The target was a type II toxin-antitoxin system toxin of the RelE/ParE family, from Pseudomonadota, possibly a single domain of it: MIRSFGDAWTKRLFDDEVVKRFQGIARPAKRKLEGLNAAHRLNDLAVPPSNRLERLQGRLKDFHSIRVNGQWRIIFRWIEGEPHEVQLLDHHR

The starting design was a 93-residue minibinder: SLEKQFESLKSRLPGKVAEEFVKLVEEIERIVKNNPIDKDSPDYQEEKKKLEHKLEKHLDKFLAKNIDLISDELYDDIEEYALKLKEELIKNQ

Co-folded model of the target and the binder:
């Protein structure tokens, strides 16, 4: 179960609010957030393979990432079996 | 097999979207053919990432254009297929 969000926009999206910056990606991003909220183990998020589950490097080395598409990803910390600091990020633009 | 997956997806898409899907697959094939990567190059991983990013932009454009015409399940199946196709084409250059 998602325990915290890293920004207000991602929380609003998860709560089914319209978020202008996420227009065009809101539906697939919400589905990925629902999968994250339902995960019991980190490795549950390796399915489907298009999630491209990975651990980030550098400044974000304590974060994991799942893909929404080629431009957008969701990052989160996995703490005590639960996702924390969940953020939907524009990876490229 | 990728051939079976292609035909299955094509048959599940509305006619005009199916035509665009065929064109997407042809474009992915053309891009990989025209951008061979030297597997022995020290730059192989960087060049592979650049090619994969280019291919993902085409997929993302197709999905965004047609998102209201396809189910969530079909969206995910198309993403999975495109991922497998990309990997197979790059592997077999």
């Amino acid at each position: 179960m998602i325990r915290s969000f890293g920004d207000a926009w991602t929380k609003r999206l998860f709560d089914d609010e319209v978020v202008k910056r996420f227009q065009g990606i809101a539906r697939p991003a919400k589905r990925k957030l629902e999968g994250l909220n339902a995960a019991h183990r980190l490795n549950d998020l390796a399915v489907p393979p298009s999630n491209r589950l990975e651990r980030l490097q550098g400044r974000l080395k304590d974060f994991h990432s799942i893909r929404v598409n080629g431009q957008w990803r969701i990052i989160f910390r996995w703490i005590e079996g639960e996702p924390h600091e969940v953020q939907l990020l524009d990876h490229h633009r | 097999s990728l051939e079976k997956q292609f035909e299955s997806l094509k048959s599940r898409l509305p006619g005009k979207v199916a035509e665009e899907f065929v064109k997407l697959v042809e474009e992915i094939e053309r891009i990989v053919k025209n951008n061979p990567i030297d597997k022995d190059s020290p730059d192989y991983q960087e060049e592979k990432k650049k090619l994969e990013h280019k291919l993902e932009k085409h997929l993302d454009k197709f999905l965004a254009k047609n998102i209201d015409l396809i189910s969530d399940e079909l969206y995910d199946d198309i993403e999975e297929y495109a991922l497998k196709l990309k990997e197979e084409l790059i592997k077999n250059q």

The site was rich in arginine. On the target, R27, P28 and R31 formed a helical patch, S50 and R52 lay where another helical segment gave way to a loop, and R67 sat on a strand leading into the loop that carries N69 and G70. The binder met this surface with its third and fourth helices, largely through acidic side chains. All structures and changes in binding described here were computed rather than measured. Each step was built on the best design so far, the current lead.

The first step was E79Q, in helix 4, where the glutamate had formed a salt bridge with target R67. The prediction placed it far above the starting design, and it became the current lead. Q79 hydrogen-bonded to the backbone of target V68, while binder E80 gained contact with target P48 and hydrogen bonds to S50. An amide can donate a hydrogen bond where a carboxylate cannot, which probably seated the helix better.

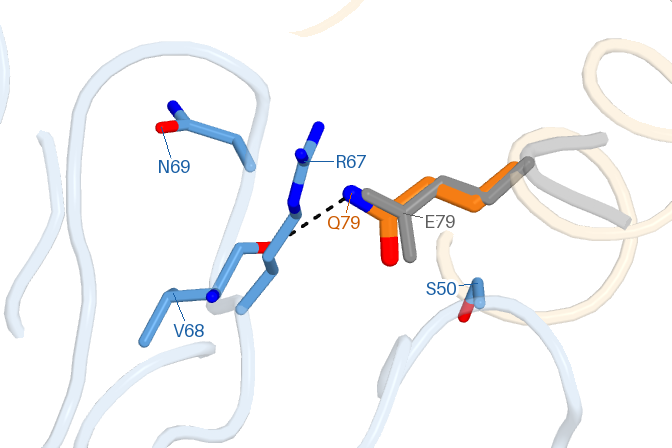
E79Q near target S50, R67, V68 and N69, with the old side chain gray, the new one orange and target residues blue. The close-ups each come from a single predicted structure, whose polar contacts are dashed; the text counts only contacts that most of the models share.

Next came I67E, in helix 3. The isoleucine had rested against target P28, with its backbone hydrogen-bonded to R27. The variant behaved as a weaker binder in the model and was dropped. E67 kept that bond and added a salt bridge to R27, but the P28 contact went, as did the backbone bond from binder I70 to R27. An exposed ion pair apparently did not cover those losses.

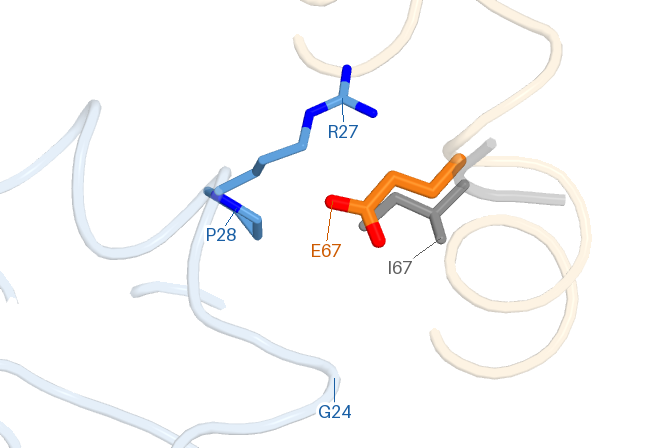
I67E with target G24, R27 and P28.

Y75F and D76N were then tried together in helix 4, where Y75 had lain against target P28 and D76 had paired with R31. The variant was predicted to engage the target far less strongly than the current lead. It had no reliable placement, so the loss of the hydroxyl could not be separated from the loss of the charge.

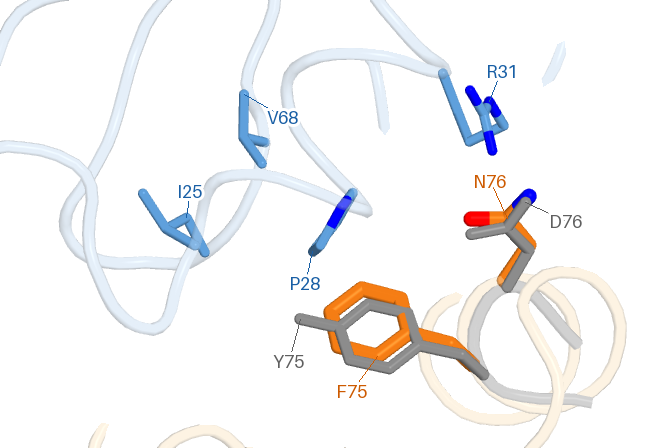
Y75F and D76N with target I25, P28, R31 and V68.

The following step combined E56D, A64Q and L85K. E56 had bridged to target R67 and touched G70, whereas A64 and L85 had made no steady contact. With these edits the binder was expected to grip better, and all three were carried forward. D56 held the same contacts on a shorter side chain, Q64 grazed target Q23 and G24, and K85 stayed off the target. Such small differences did not reveal which edit mattered.

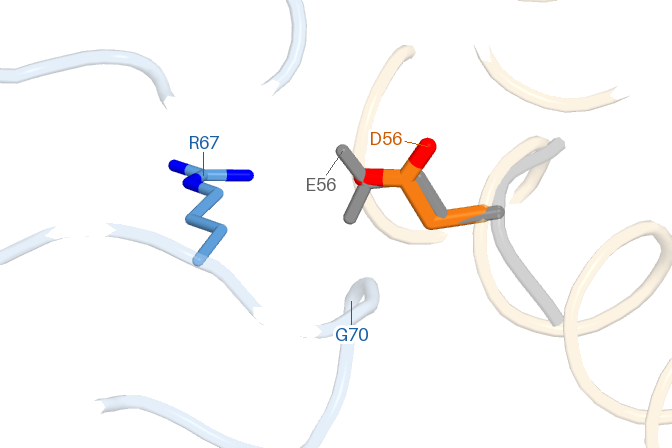
E56D with target R67 and G70.

Y75Q replaced the ring that had rested on target P28. In its presence, predicted binding was diminished, and the tyrosine stayed. Q75 only brushed R31. Binder D76 picked up target K32 and P48, but other contacts slipped, including that of binder E80 with P48. Aromatic rings stack well on proline, and a flexible amide was probably a poor substitute.

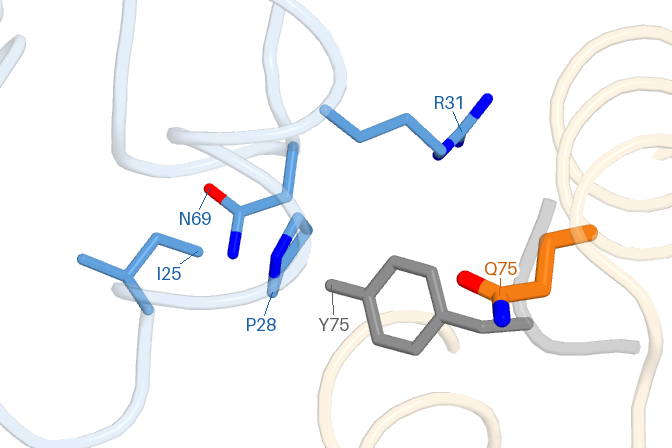
Y75Q with target I25, P28, R31 and N69.

S71N altered the loop just before helix 4, where the serine had only skimmed target R27. The model put it far below the current lead. N71 made equally little contact, and binder D68 lost its salt bridge to R27. The serine may have helped shape the turn, but the contacts alone hardly explained so large a drop.

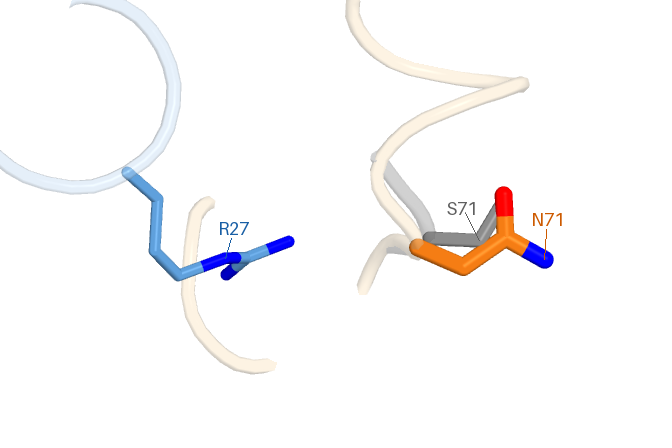
S71N with target R27.

E52T, Y75D and E80A came as a set. Binder E52, in helix 3, had paired with target R52, Y75 had covered P28, and E80 had touched P48 and hydrogen-bonded to both the side chain and backbone of S50. The variant behaved as a severely compromised binder in the prediction. T52 made no steady contact, D75 bridged to R31, and A80 scarcely reached P49 and S50, which binder L83 also let go. New polar contacts from D75 and binder D76 apparently could not offset so many losses.

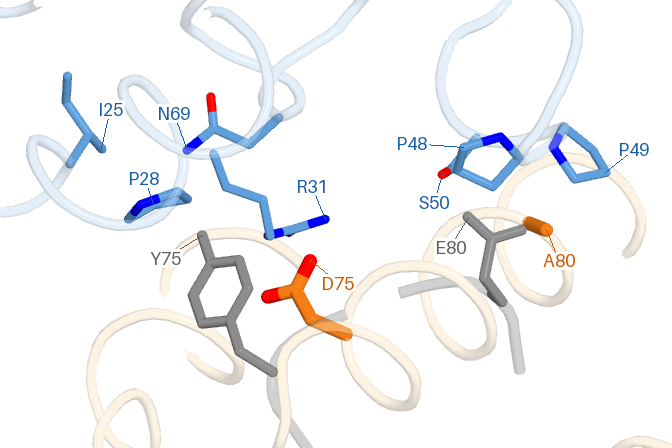
E80A and Y75D with target I25, P28, R31, P48, P49, S50 and N69.

Q64I was then paired with L83E. Q64 had grazed target Q23 and G24, and L83, in helix 4, had sat against P49 and S50. The modelled variant engaged the target less strongly than the current lead. I64 settled against G24 and I25, and E83 bridged to R52 and R67, but binder E52 and D56 lost their own bridges to those arginines. The new glutamate may simply have taken over existing partners while giving up the leucine's packing.

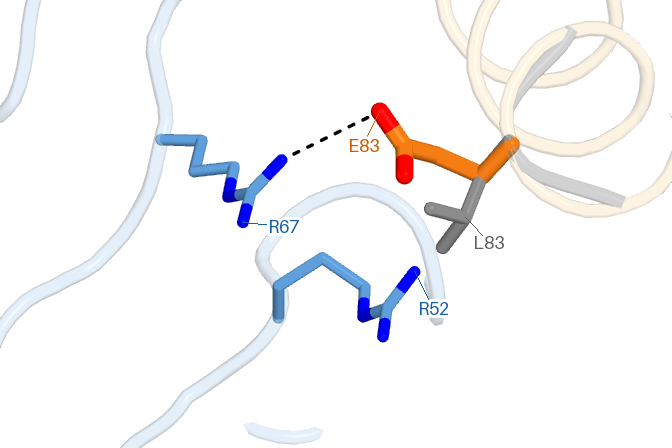
L83E with target R52 and R67, the old binder laid onto the new pose.

The next step made D56E, I67K and E80D. D56 had contacted target R67 and G70, I67 had contacted R27 and P28, and E80 had held P48 and S50. With these edits the binder was predicted to grip far worse, and no dependable bound arrangement emerged. A lysine beside R27 could have been repelled, and an aspartate might have fallen short of S50, but neither was tested alone.

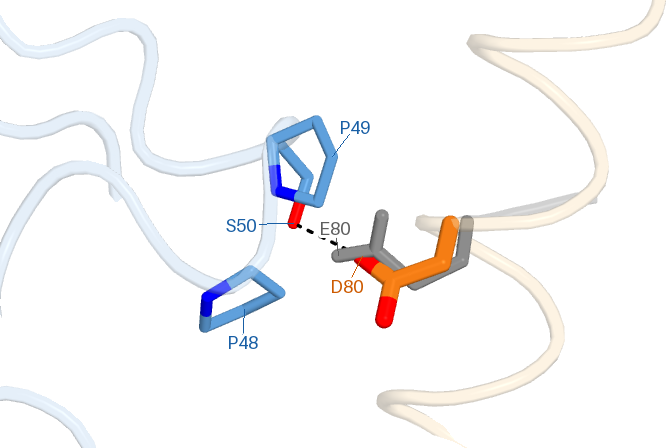
E80D with target P48, P49 and S50.

L83Q changed only the leucine lying against target P49 and S50. Computed binding was sharply diminished. Q83 lost both contacts and just brushed R52, although binder Q64 moved closer to target G24. Taken with the earlier glutamate, this suggested that the position favored a nonpolar side chain.

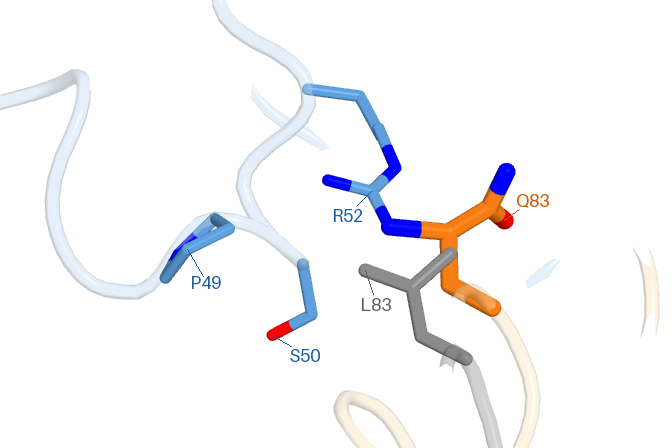
L83Q with target P49, S50 and R52.

D76G and E80P followed, replacing the partner of target R31 and the glutamate that held P48 and S50. The prediction ranked the pair far below the current lead and could not place the binder with confidence. Both edits removed a carboxylate, and glycine and mid-helix proline were also likely to destabilize helix 4.

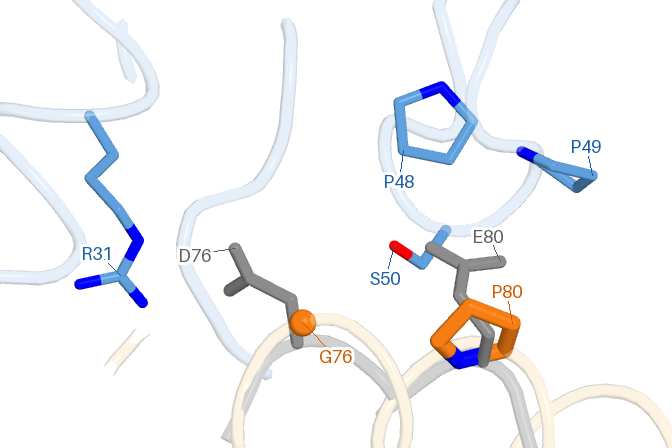
E80P and D76G with target R31, P48, P49 and S50, the variant laid onto the earlier design's pose.

Q64L, Y75P and E80D were tried next. The old residues had lightly touched target Q23 and G24, covered P28, and held P48 and S50, respectively. In the model this was a much poorer binder, with no trustworthy position on the target. Losing the ring, straining the helix and shortening the acid were all plausible causes.

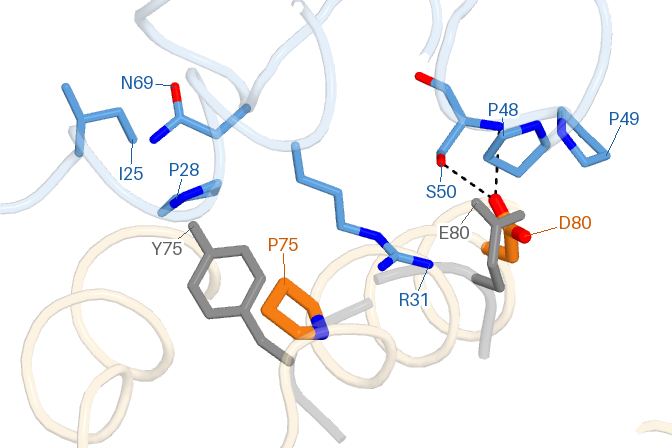
E80D and Y75P with target I25, P28, R31, P48, P49, S50 and N69.

I67E then returned alongside D72P. I67 had contacted target R27 and P28, and D72, at the start of helix 4, had bridged to R27 and R31. The variant was predicted to engage the target more strongly, and became the current lead. E67 made only glancing contacts, while P72 lay against R31. Binder Q64 closed on target G24, and binder D76 now paired with K32 and touched P48, though several polar contacts elsewhere were lost. Proline suits the first turn of a helix and may have steadied it. I67E alone had lowered predicted binding, which pointed toward the proline, but that was in an earlier lead and D72P was never tested by itself.

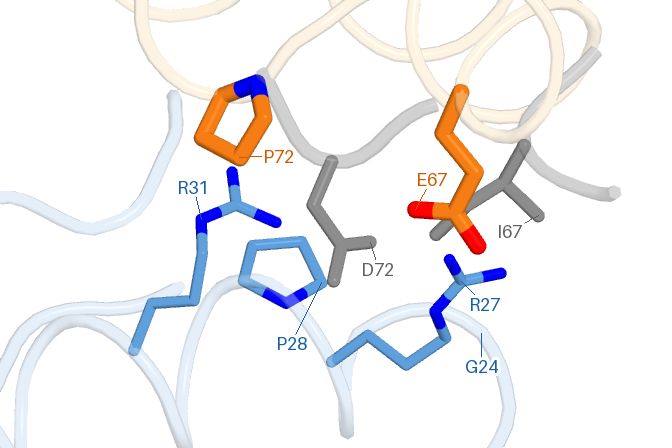
I67E and D72P with target G24, R27, P28 and R31.

D60K reversed a charge in helix 3, where the aspartate had touched target N69 and hydrogen-bonded to the backbone of G70. With it, the binder was expected to grip far worse, and its placement became uncertain. Lysine cannot accept a hydrogen bond as aspartate does, and it probably brought positive charge too near target R67.

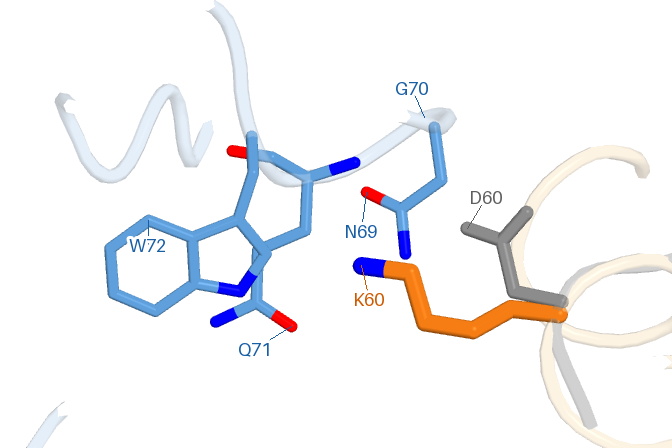
D60K with target N69, G70, Q71 and W72, the variant laid onto the earlier design's pose.

D76Y, E80Q and L83W changed successive turns of helix 4. By then D76 contacted target K32 and P48, E80 touched P49, bonded to the S50 backbone and bridged to R52, and L83 lay against S50, R52 and R67. With all three edits, predicted binding fell steeply and no convincing complex formed. Two lost charges and two bulky rings could each have contributed.

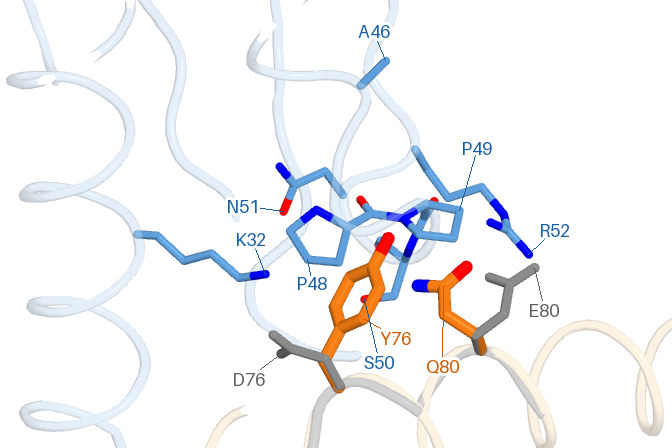
D76Y and E80Q with target K32, A46, P48, P49, S50, N51 and R52, the variant laid onto the earlier design's pose.

Q79Y replaced the amide bonded to the backbone of target V68. The calculation put it far below the current lead, without a reliable binding mode. The rigid ring was probably too large to reproduce that bond in the space available.

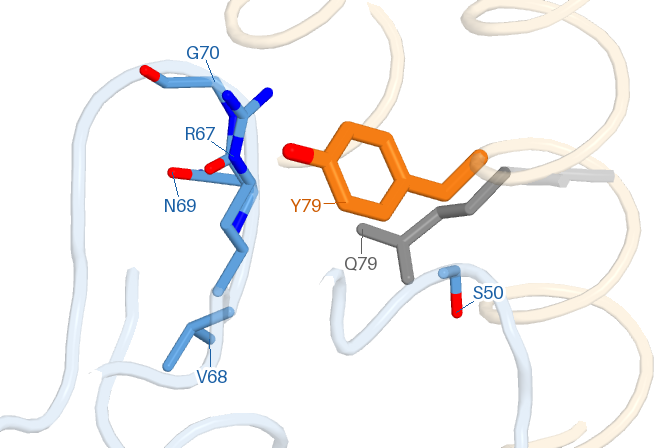
Q79Y with target S50, R67, V68, N69 and G70.

Q79R and E80G altered that same V68 contact together with the glutamate holding target P49, S50 and R52. The variant was modelled as a much weaker binder and could not be positioned with confidence. Arginine would have faced target R67, and glycine offered no side chain, so either could have been responsible.

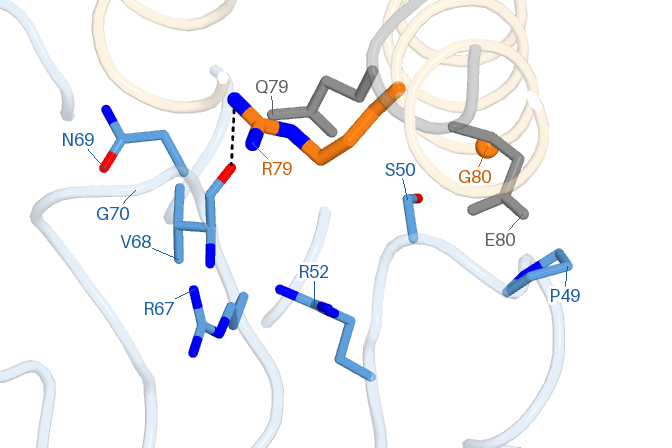
Q79R and E80G with target P49, S50, R52, R67, V68, N69 and G70.

Q64P changed the helix 3 residue that had come to rest on target G24. The variant was predicted to engage the target less strongly than the current lead. P64 hardly reached G24, and a proline within the helix may also have distorted it.

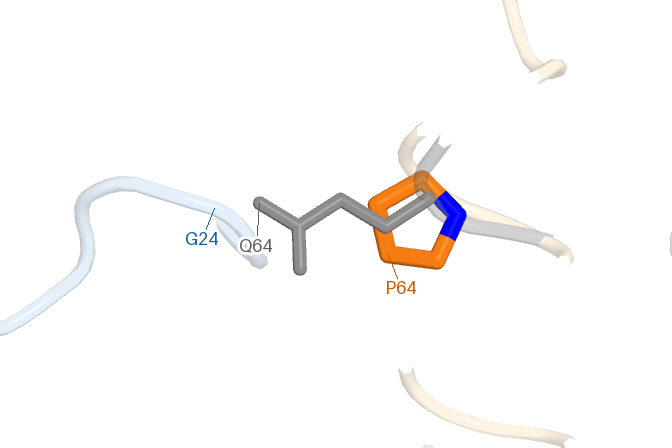
Q64P with target G24.

D56Y replaced the aspartate that paired with target R67 and touched G70. With this edit the binder was expected to grip far worse, and the model found no secure placement. Both acids had made the salt bridge, so lost charge and added bulk were the likely reasons.

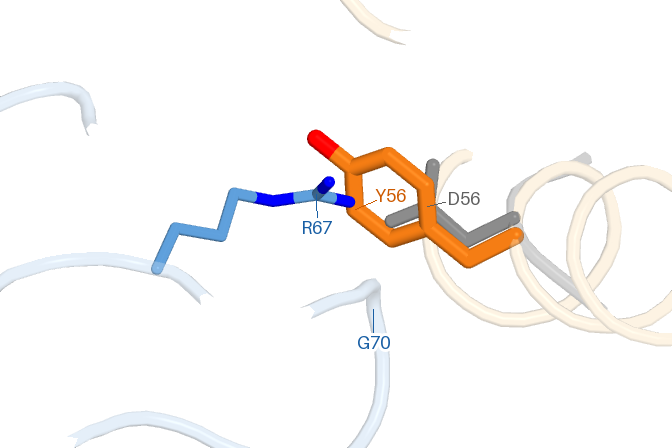
D56Y with target R67 and G70, the variant laid onto the earlier design's pose.

The best design overall carried E56D, A64Q, I67E, D72P, E79Q and L85K. It had a confidently modelled interface and was predicted to bind far better than the start.

Its sequence was: SLEKQFESLKSRLPGKVAEEFVKLVEEIERIVKNNPIDKDSPDYQEEKKKLEHKLDKHLDKFLQKNEDLISPELYDDIQEYALKKKEELIKNQ

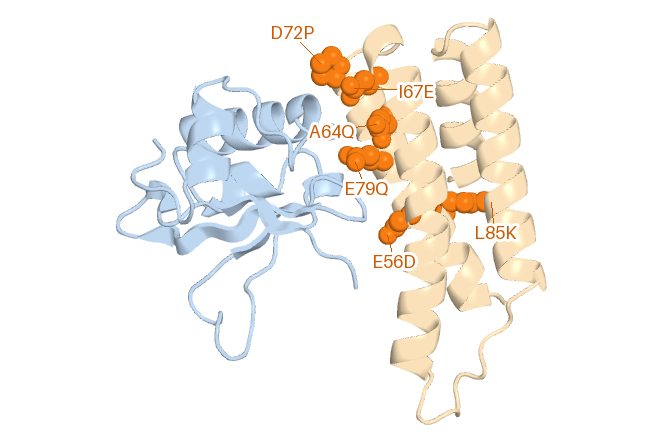
The final complex, with the target pale blue, the binder pale orange and the side chains that differ from the start as orange spheres.

The predictions favored a binder that met this basic surface with well-placed acids: D56 against target R67, D60 at the G70 backbone, D68 against R27, D76 against K32, E80 at S50 and R52, and E87 against R52. Of these, D56 and D60 had the support of single edits, D76 and E80 were changed only in combinations, and D68 and E87 were never varied.

Between the acids, the predictions favored fit over further charge. The binder did best with a neutral glutamine at 79 for the backbone of target V68, a tyrosine at 75 over P28, and a leucine at 83 against S50 and the nearby arginines. Serine was preferred to asparagine at 71, and proline at 72 was accommodated at the start of helix 4, beside target R31. The predictions argued against positive charge near the target's arginines, bulky rings at 56 and 79, prolines deeper within the helices, and giving up nonpolar packing merely to add another salt bridge.